Engineer: The target is a KTSC domain-containing protein from Methanoculleus, possibly a single domain of it: MQSRVVASGAITSAEYDQHSGSLDILFGNGETFRYYGVPPDVYRGLMASTSPMAYFEVAIEGRYSFTRTTR

The starting nanobody, numbered sequentially along its chain, is: QVQLVESGGGLVQAGGSLKVSCAASGRPVSTLTIAWFRQAPGKEREFVSGITRSGTTGYADSVKGRFTISRDNTKNTVSLQMDSLKPEDTAVYYCAAKEKRPGYYGGFNKFAYWGQGTQVTVSS

Computed backbone of the complex, before any changes:
């Protein structure tokens, strides 16, 4: 289906489900993406980062399957 | 179109230090998002550290404070200084590169270029 989303820059929030390994990231443009199979170490790295968007780019983006969720 | 070659792996005692380097050819490292990954036997490949085109860095929680990623645009290399090494850091270390396209999330900005890896072994 649609495979492109326009970036808005910043990460507004992130929520992690330890049971499923699901990581929900809310971006500044209001889009929420759910990433699957994310190891806890990767999530903790995001939370510890002083540059969350840079962390997303190097550690999460393009590495995990995802769905675009409604907001 | 981008080739990556890792070097600098070896055997080191716990608590020691080692520097691994990733030499890129085909493109300037300043135009690439580059990251280090590692894979221990029987485990999935995991993110270690990365550097964006603008030079902003990121670290996996397990290595933050012990590892430092750096980029040398003149030598066209990205290096990972690994201090306070632990046996758990034992793995094959890979550098990987992608072209970053703004506005894309998930699968479009995959790490498409991979080196062959360099073995790092930390003995206790």
């Amino acid at each position: 289906m649609q495979s492109r989303v326009v970036a808005s820059g910043a990460i507004t929030s992130a929520e992690y489900d330890q049971h499923s390994g699901s990581l929900d990231i809310l971006f500044g443009n209001g889009e929420t993406f759910r990433y699957y199979g994310v190891p806890p170490d990767v999530y903790r790295g995001l939370m510890a980062s002083t540059s969350p968007m840079a962390y997303f780019e190097v550690a999460i983006e393009g590495r995990y399957s995802f769905t675009r969720t409604t907001r | 179109q981008v080739q990556l070659v890792e070097s600098g792996g070896g055997l080191v005692q716990a608590g020691g230090s080692l520097k691994v380097s990733c030499a890129a050819s085909g493109r300037p490292v300043s135009t690439l998002t580059i990251a280090w990954f590692r894979q221990a036997p029987g485990k999935e490949r995991e993110f270690v550290s990365g550097i964006t085109r603008s030079g902003t860095t990121g670290y996996a929680d397990s290595v933050k404070g012990r590892f430092t990623i750096s980029r040398d645009n003149t030598k066209n290399t990205v290096s990972l200084q690994m201090d306070s090494l632990k046996p758990e850091d034992t793995a094959v270390y890979y550098c990987a590169a992608k072209e970053k396209r703004p506005g894309y999330y998930g699968g479009f900005n995959k790490f498409a270029y991979w080196g062959q890896g360099t073995q790092v072994t930390v003995s206790s």

Where does it sit?

Analyst: Mainly against the target's helical stretch from A54 to A59 and the loop from E61 to R63, with CDR3 reaching strand residues F27 and F33. The structures are models, so every effect on binding is a prediction rather than a measurement.

Engineer: Take T33V in CDR1 with K98R, Y104W and G106A in CDR3. On the target, T33 hydrogen-bonds to E57, K98 salt-bridges E61, Y104 rests on R4, and G106 makes a backbone hydrogen bond with G62.

Analyst: Predicted affinity decreases sharply, and no reliable pose emerges. Valine cannot keep threonine's hydrogen bond, but any of the replacements could be responsible.

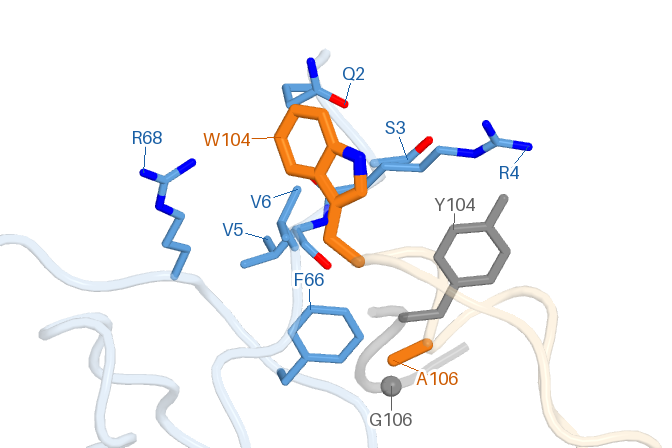
Y104W and G106A, overlaid on the earlier pose near target R4 and F66, with old side chains gray, new ones orange and target residues blue. Dashes in these pictures mark polar contacts in a single prediction; a bond that most other predictions lack is treated as absent in the text.

Engineer: What about P28T in CDR1 and T56Q in CDR2? P28 has no lasting contact, and T56 lies against target A54.

Analyst: This candidate comes out ahead in the prediction and becomes the baseline. Q56 keeps A54 and hydrogen-bonds to target S51, while T28 makes no stable contact. Glutamine's longer reach may help, though its effect isn't isolated.

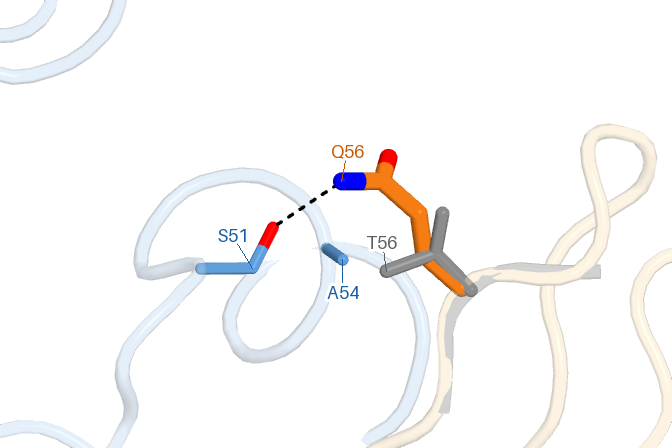
T56Q with target S51 and A54.

Engineer: And T52I? That CDR2 threonine sits against target A54 and E57.

Analyst: Predicted affinity increases, so it carries forward. The partners are unchanged, but isoleucine may cover them with more nonpolar surface.

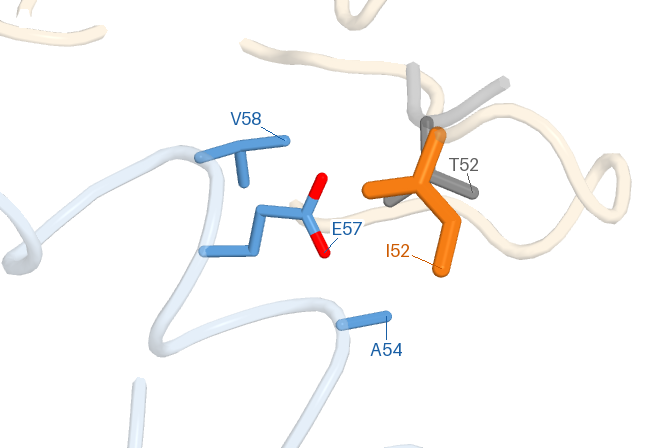
T52I with target A54, E57 and V58.

Engineer: F111 in CDR3 leans on target V58. What does F111Y do?

Analyst: It comes out ahead in the prediction and joins the baseline. The ring keeps V58 and also meets target R63. The added hydroxyl plausibly explains a new hydrogen bond to V58's backbone, and the gain.

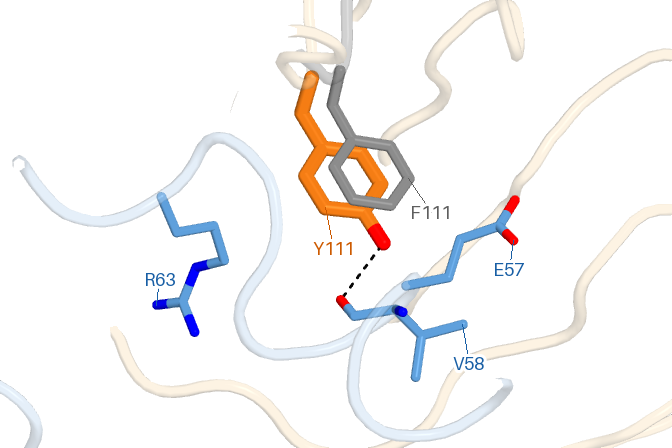
F111Y with target E57, V58 and R63.

Engineer: Consider I52T and Y59I in CDR2, with Y104G and K110P in CDR3. On the target, I52 contacts A54 and E57, Y59 grazes G45 and Y55, Y104 now only brushes E61, and K110 rests on G62.

Analyst: Predicted affinity increases, and this is the new baseline. T52 keeps its partners, while the other replacements touch little or nothing. Binder R101 gains a salt bridge to target E61, although binder K100 and Y105 lose contacts with target E57 and Y35 respectively. CDR3 may settle differently, but no single replacement can take the credit.

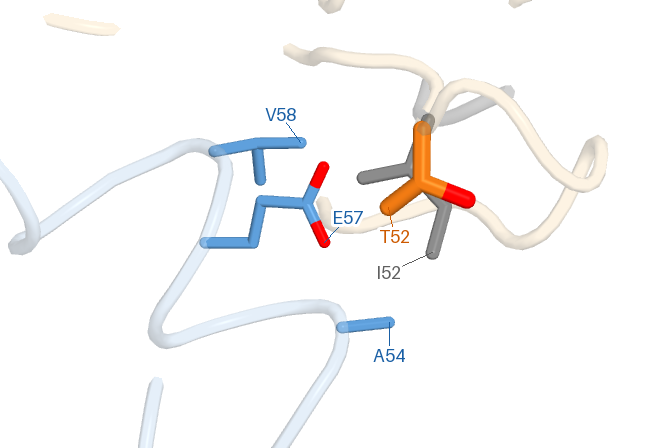
I52T with target A54, E57 and V58.

Engineer: How about T33R with Y105R? T33 hydrogen-bonds to target E57 and touches V58. Y105, in CDR3, lies on target F27, N29, F33 and M53.

Analyst: The pair comes out behind in the prediction. R33 salt-bridges E57, and R105 keeps F27 and F33 and gains a backbone hydrogen bond to target Y35, but binder R101 loses target E61. A charge may suit that largely nonpolar patch poorly.

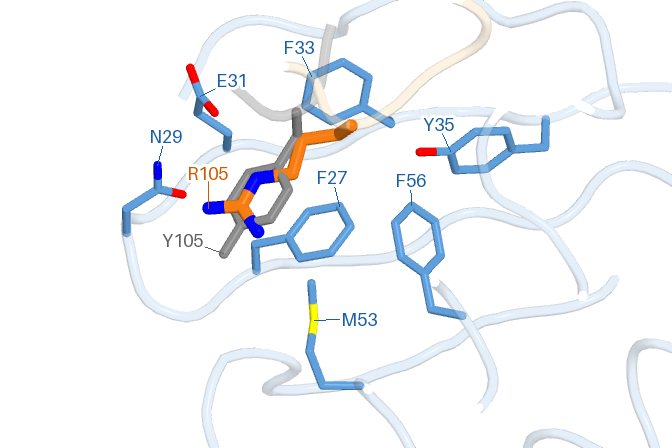
Y105R with target F27, F33 and Y35.

Engineer: Suppose T52I returns, at target A54 and E57, with Y105W on that same patch?

Analyst: Predicted affinity holds steady, so the baseline stays. I52 keeps its partners, and W105 keeps target F27 and M53. Binder G106 gains a backbone hydrogen bond to target Y35, while binder Q56 loses A54. These shifts may cancel.

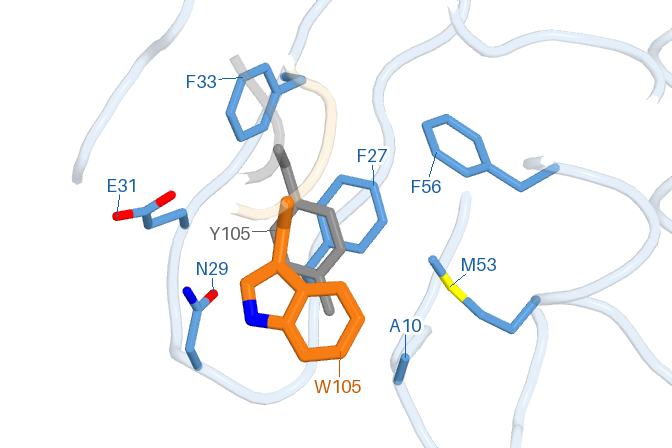
Y105W with target F27, F33 and M53.

Engineer: What of G50Y in CDR2 with G106A? G50 grazes target V58, and G106 now just skims target F33 and F66.

Analyst: That falls far behind in the prediction, with no dependable pose. Either glycine might sit where space is tight.

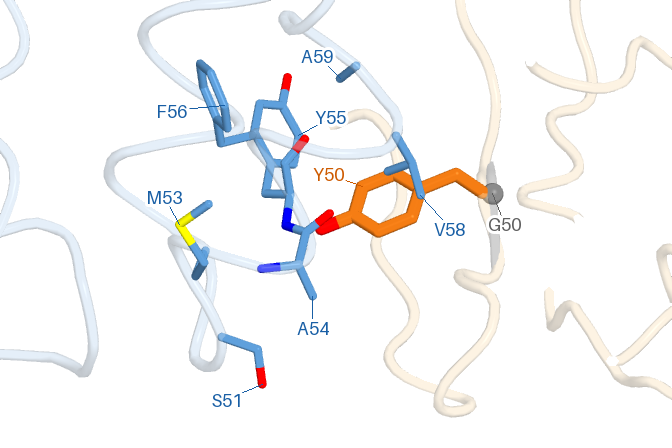
G50Y, overlaid on the earlier pose near target A54, Y55 and V58.

Engineer: And Y105I alone, replacing the ring on target F27, N29, F33 and M53?

Analyst: The prediction is about level. Isoleucine trades target N29 for F56 and keeps the rest, suggesting that aliphatic packing serves as well as aromatic.

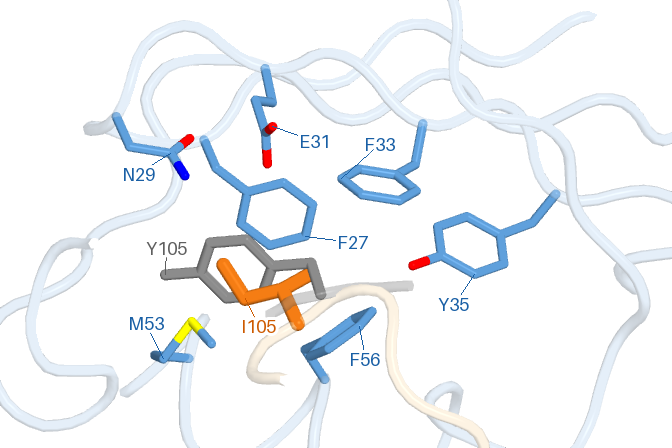
Y105I with target F27, F33, M53 and F56.

Engineer: Y105P, on that same patch?

Analyst: Predicted affinity scarcely moves. Proline retains only target F27, and binder R101 loses target E61. The contacts don't explain why this costs so little.

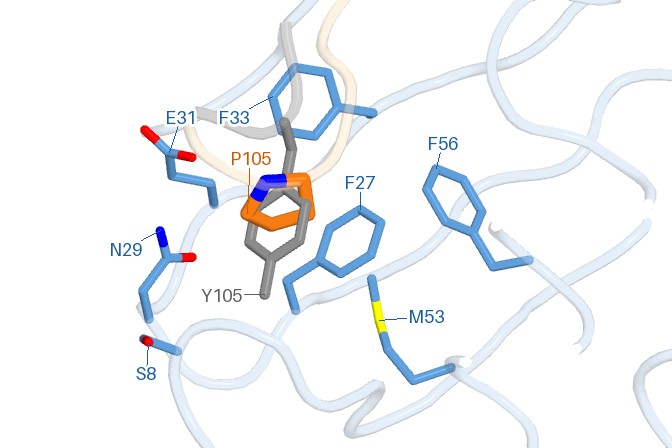
Y105P with target F27, F33 and M53.

Engineer: N109 in CDR3 rests on target E61 and hydrogen-bonds to it. What about N109S?

Analyst: It draws level in the prediction, leaving the baseline in place. S109 and binder F108 make backbone hydrogen bonds to E61, and F108 meets target G62 and F66. That may offset R101 losing its salt bridge.

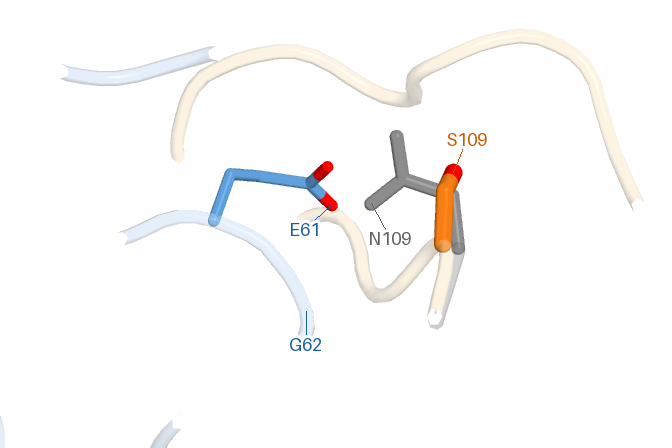
N109S with target E61 and G62.

Engineer: Take T52Y and T57W in CDR2. T52 contacts target A54 and E57, while T57 only brushes A54.

Analyst: Predicted affinity decreases steeply. Y52 keeps only E57, and W57 finds no lasting partner. Binder T33 loses its hydrogen bond to E57, and binder Q56 loses A54. The large rings may displace CDR2 from the helix.

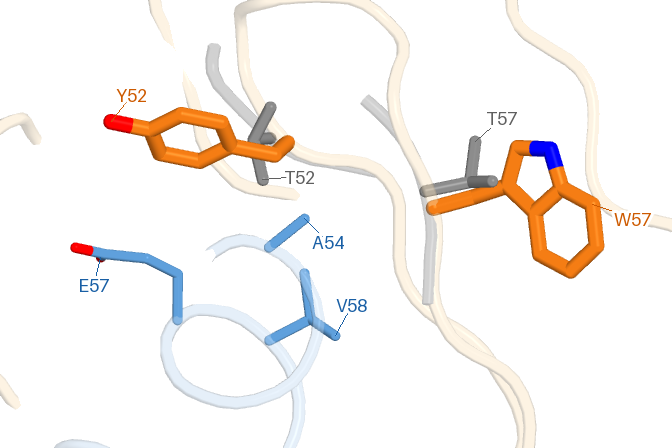
T52Y and T57W with target A54, E57 and V58.

Engineer: What about R53K in CDR2 with G106R, N109S and P110A? On the target, R53 salt-bridges E57, G106 skims F33 and F66, N109 hydrogen-bonds to E61, and P110 grazes G62.

Analyst: Predicted affinity is essentially unchanged, and none carries forward. K53 lets go, S109 and A110 touch lightly, and binder R101 and Y105 lose target E61 and F27 respectively. R106 lies against target F27 and F33, perhaps compensating, so position 106 can apparently take a large side chain.

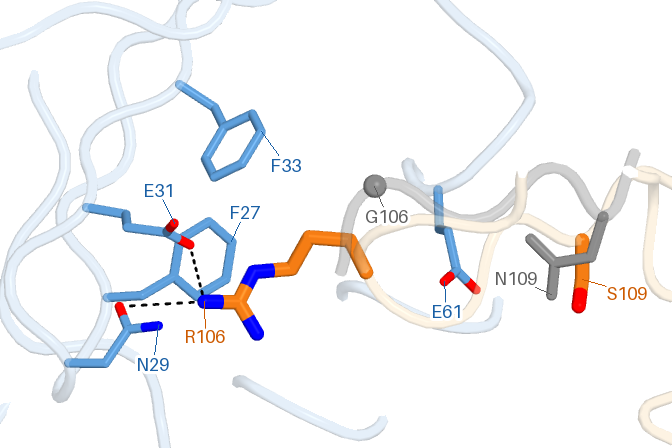
G106R and N109S near target F27, F33 and E61, with the old binder overlaid on the new pose.

Engineer: And G50F alone, where the glycine grazes target V58?

Analyst: It comes out far behind in the prediction, without a trustworthy pose. There is probably no room for a ring against the helix, which could also explain the G50Y candidate.

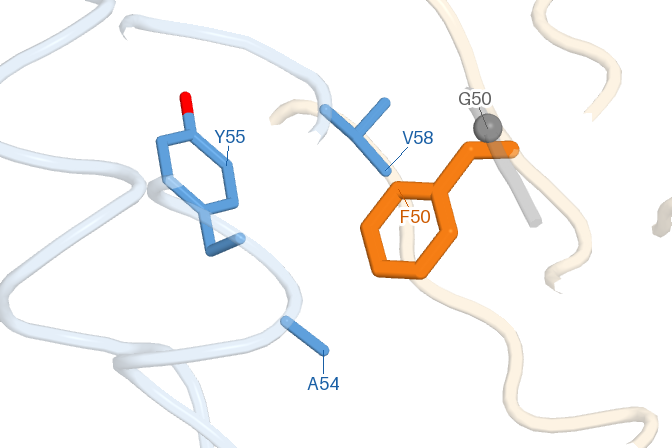
G50F with target A54, Y55 and V58.

Engineer: Its neighbor I51 also just brushes target V58. What does I51K do?

Analyst: Predicted affinity decreases. Lysine makes the same faint contact, so the interface offers no explanation. This position usually faces a nanobody's core, where a charge could disturb CDR2.

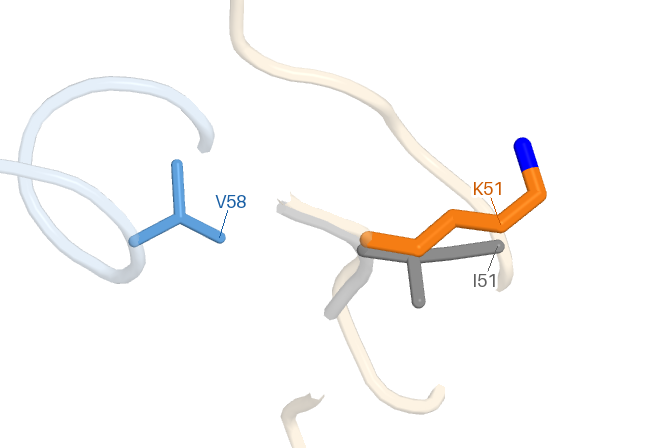
I51K with target V58.

Engineer: Consider T33I, G50Y, Y105V and N109P. On the target, T33 hydrogen-bonds to E57, G50 skims V58, Y105 covers the F27 patch, and N109 hydrogen-bonds to E61.

Analyst: The prediction puts it far behind, with no credible pose. A ring at 50 may be enough, though isoleucine and proline also remove hydrogen-bonding groups.

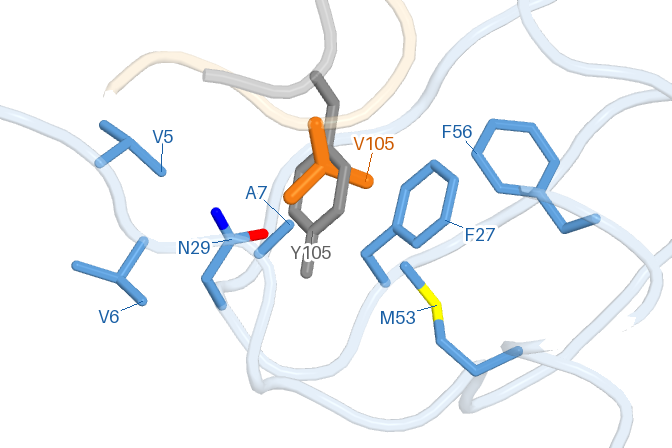
Y105V with target F27, M53 and F56.

Engineer: How about G50Y and G58W in CDR2, with R101D and Y105W? Both glycines graze target V58, and G58 also Y55. R101 salt-bridges target E61, and Y105 covers the F27 patch.

Analyst: Predicted affinity decreases greatly, and the pose is uncertain. Crowding at the helix is a likely cause, and aspartate could repel E61.

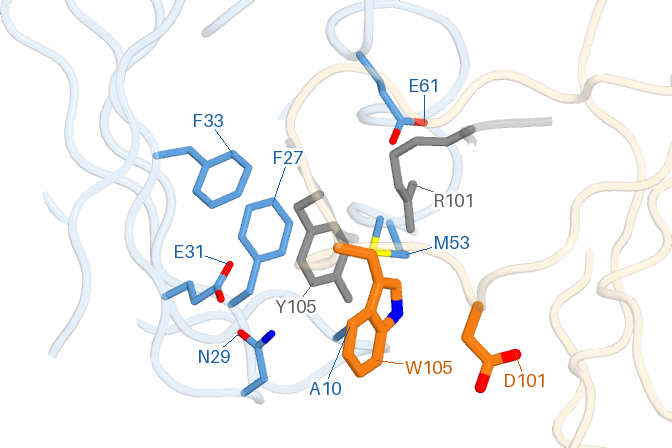
Y105W and R101D with target F27, F33, M53 and E61.

Engineer: And T33D, G50M, Y105R and G107Y? T33 bonds to target E57, G50 brushes V58, Y105 covers the F27 patch, and G107 in CDR3 has no stable partner.

Analyst: This lands far behind in the prediction, without a convincing pose. Even flexible methionine may be too large at 50, and D33 would put an acid beside E57, but the causes can't be separated.

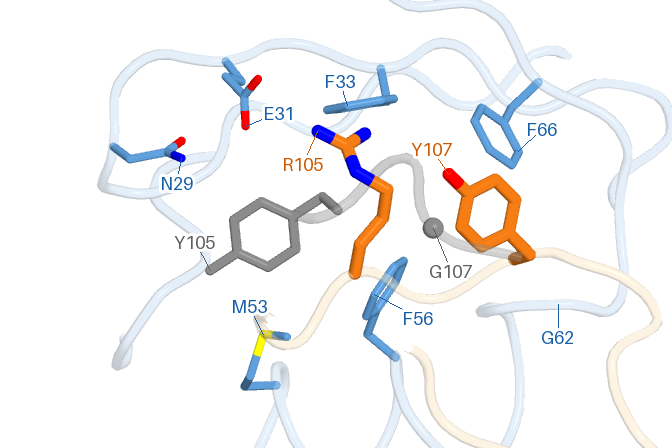
Y105R and G107Y, overlaid on the earlier pose near target F33, M53 and F66.

Engineer: What about T33R, G58V, Y105R and N109G? On the target, T33 bonds to E57, G58 skims Y55 and V58, Y105 covers the F27 patch, and N109 bonds to E61.

Analyst: There is a large decrease in predicted affinity. R33 salt-bridges E57, the new valine meets target A54, Y55 and V58, R105 keeps F27 and F33, and G109 hardly touches. Binder F108 gains contact with E61, but K98 loses its salt bridge there, R101 its packing, and T52 its contact with E57. Those losses may outweigh the additions.

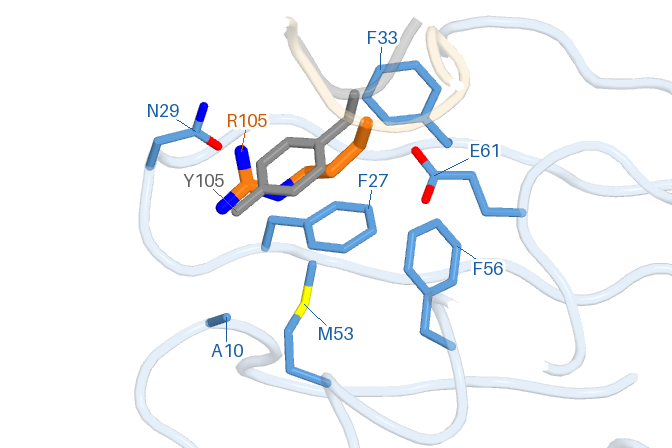
Y105R with target F27, F33 and M53.

Engineer: Which design is best overall?

Analyst: The baseline carrying P28T, T56Q, Y59I, Y104G, K110P and F111Y. It comes out far ahead of the start in the prediction, with a confidently modeled interface: QVQLVESGGGLVQAGGSLKVSCAASGRTVSTLTIAWFRQAPGKEREFVSGITRSGQTGIADSVKGRFTISRDNTKNTVSLQMDSLKPEDTAVYYCAAKEKRPGGYGGFNPYAYWGQGTQVTVSS

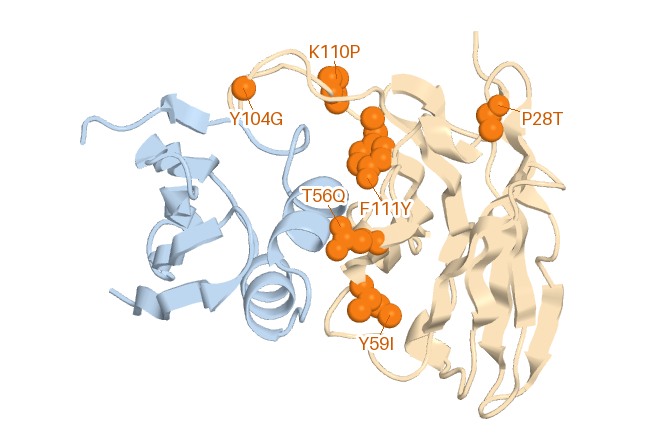
The final complex, with the target pale blue, the binder pale orange and side chains that differ from the start as orange spheres.

Engineer: So what does this target want?

Analyst: The predictions favor hydrogen-bond donors and positive charges around its two glutamates: binder T33 and R53 at E57, and K98, R101 and N109 at E61. Some are negotiable, since level candidates lose the R53 or R101 salt bridge, and an added one guarantees nothing.

Along the target's helix, they favor threonine or isoleucine at binder 52, glutamine at 56 (seen only alongside P28T), and tyrosine at 111, bonding to V58's backbone. Framework F47 and F37 supply packing against target V58, A59 and R63. Binder 105 accepts varied uncharged side chains on the F27 patch.

Above all, they favor keeping glycine at binder 50 and avoiding lysine at 51. Large rings at 52 and 57, bulk at 58, arginines at 33 and 105, and acids facing the glutamates also look unfavorable, though that evidence comes only from combined replacements.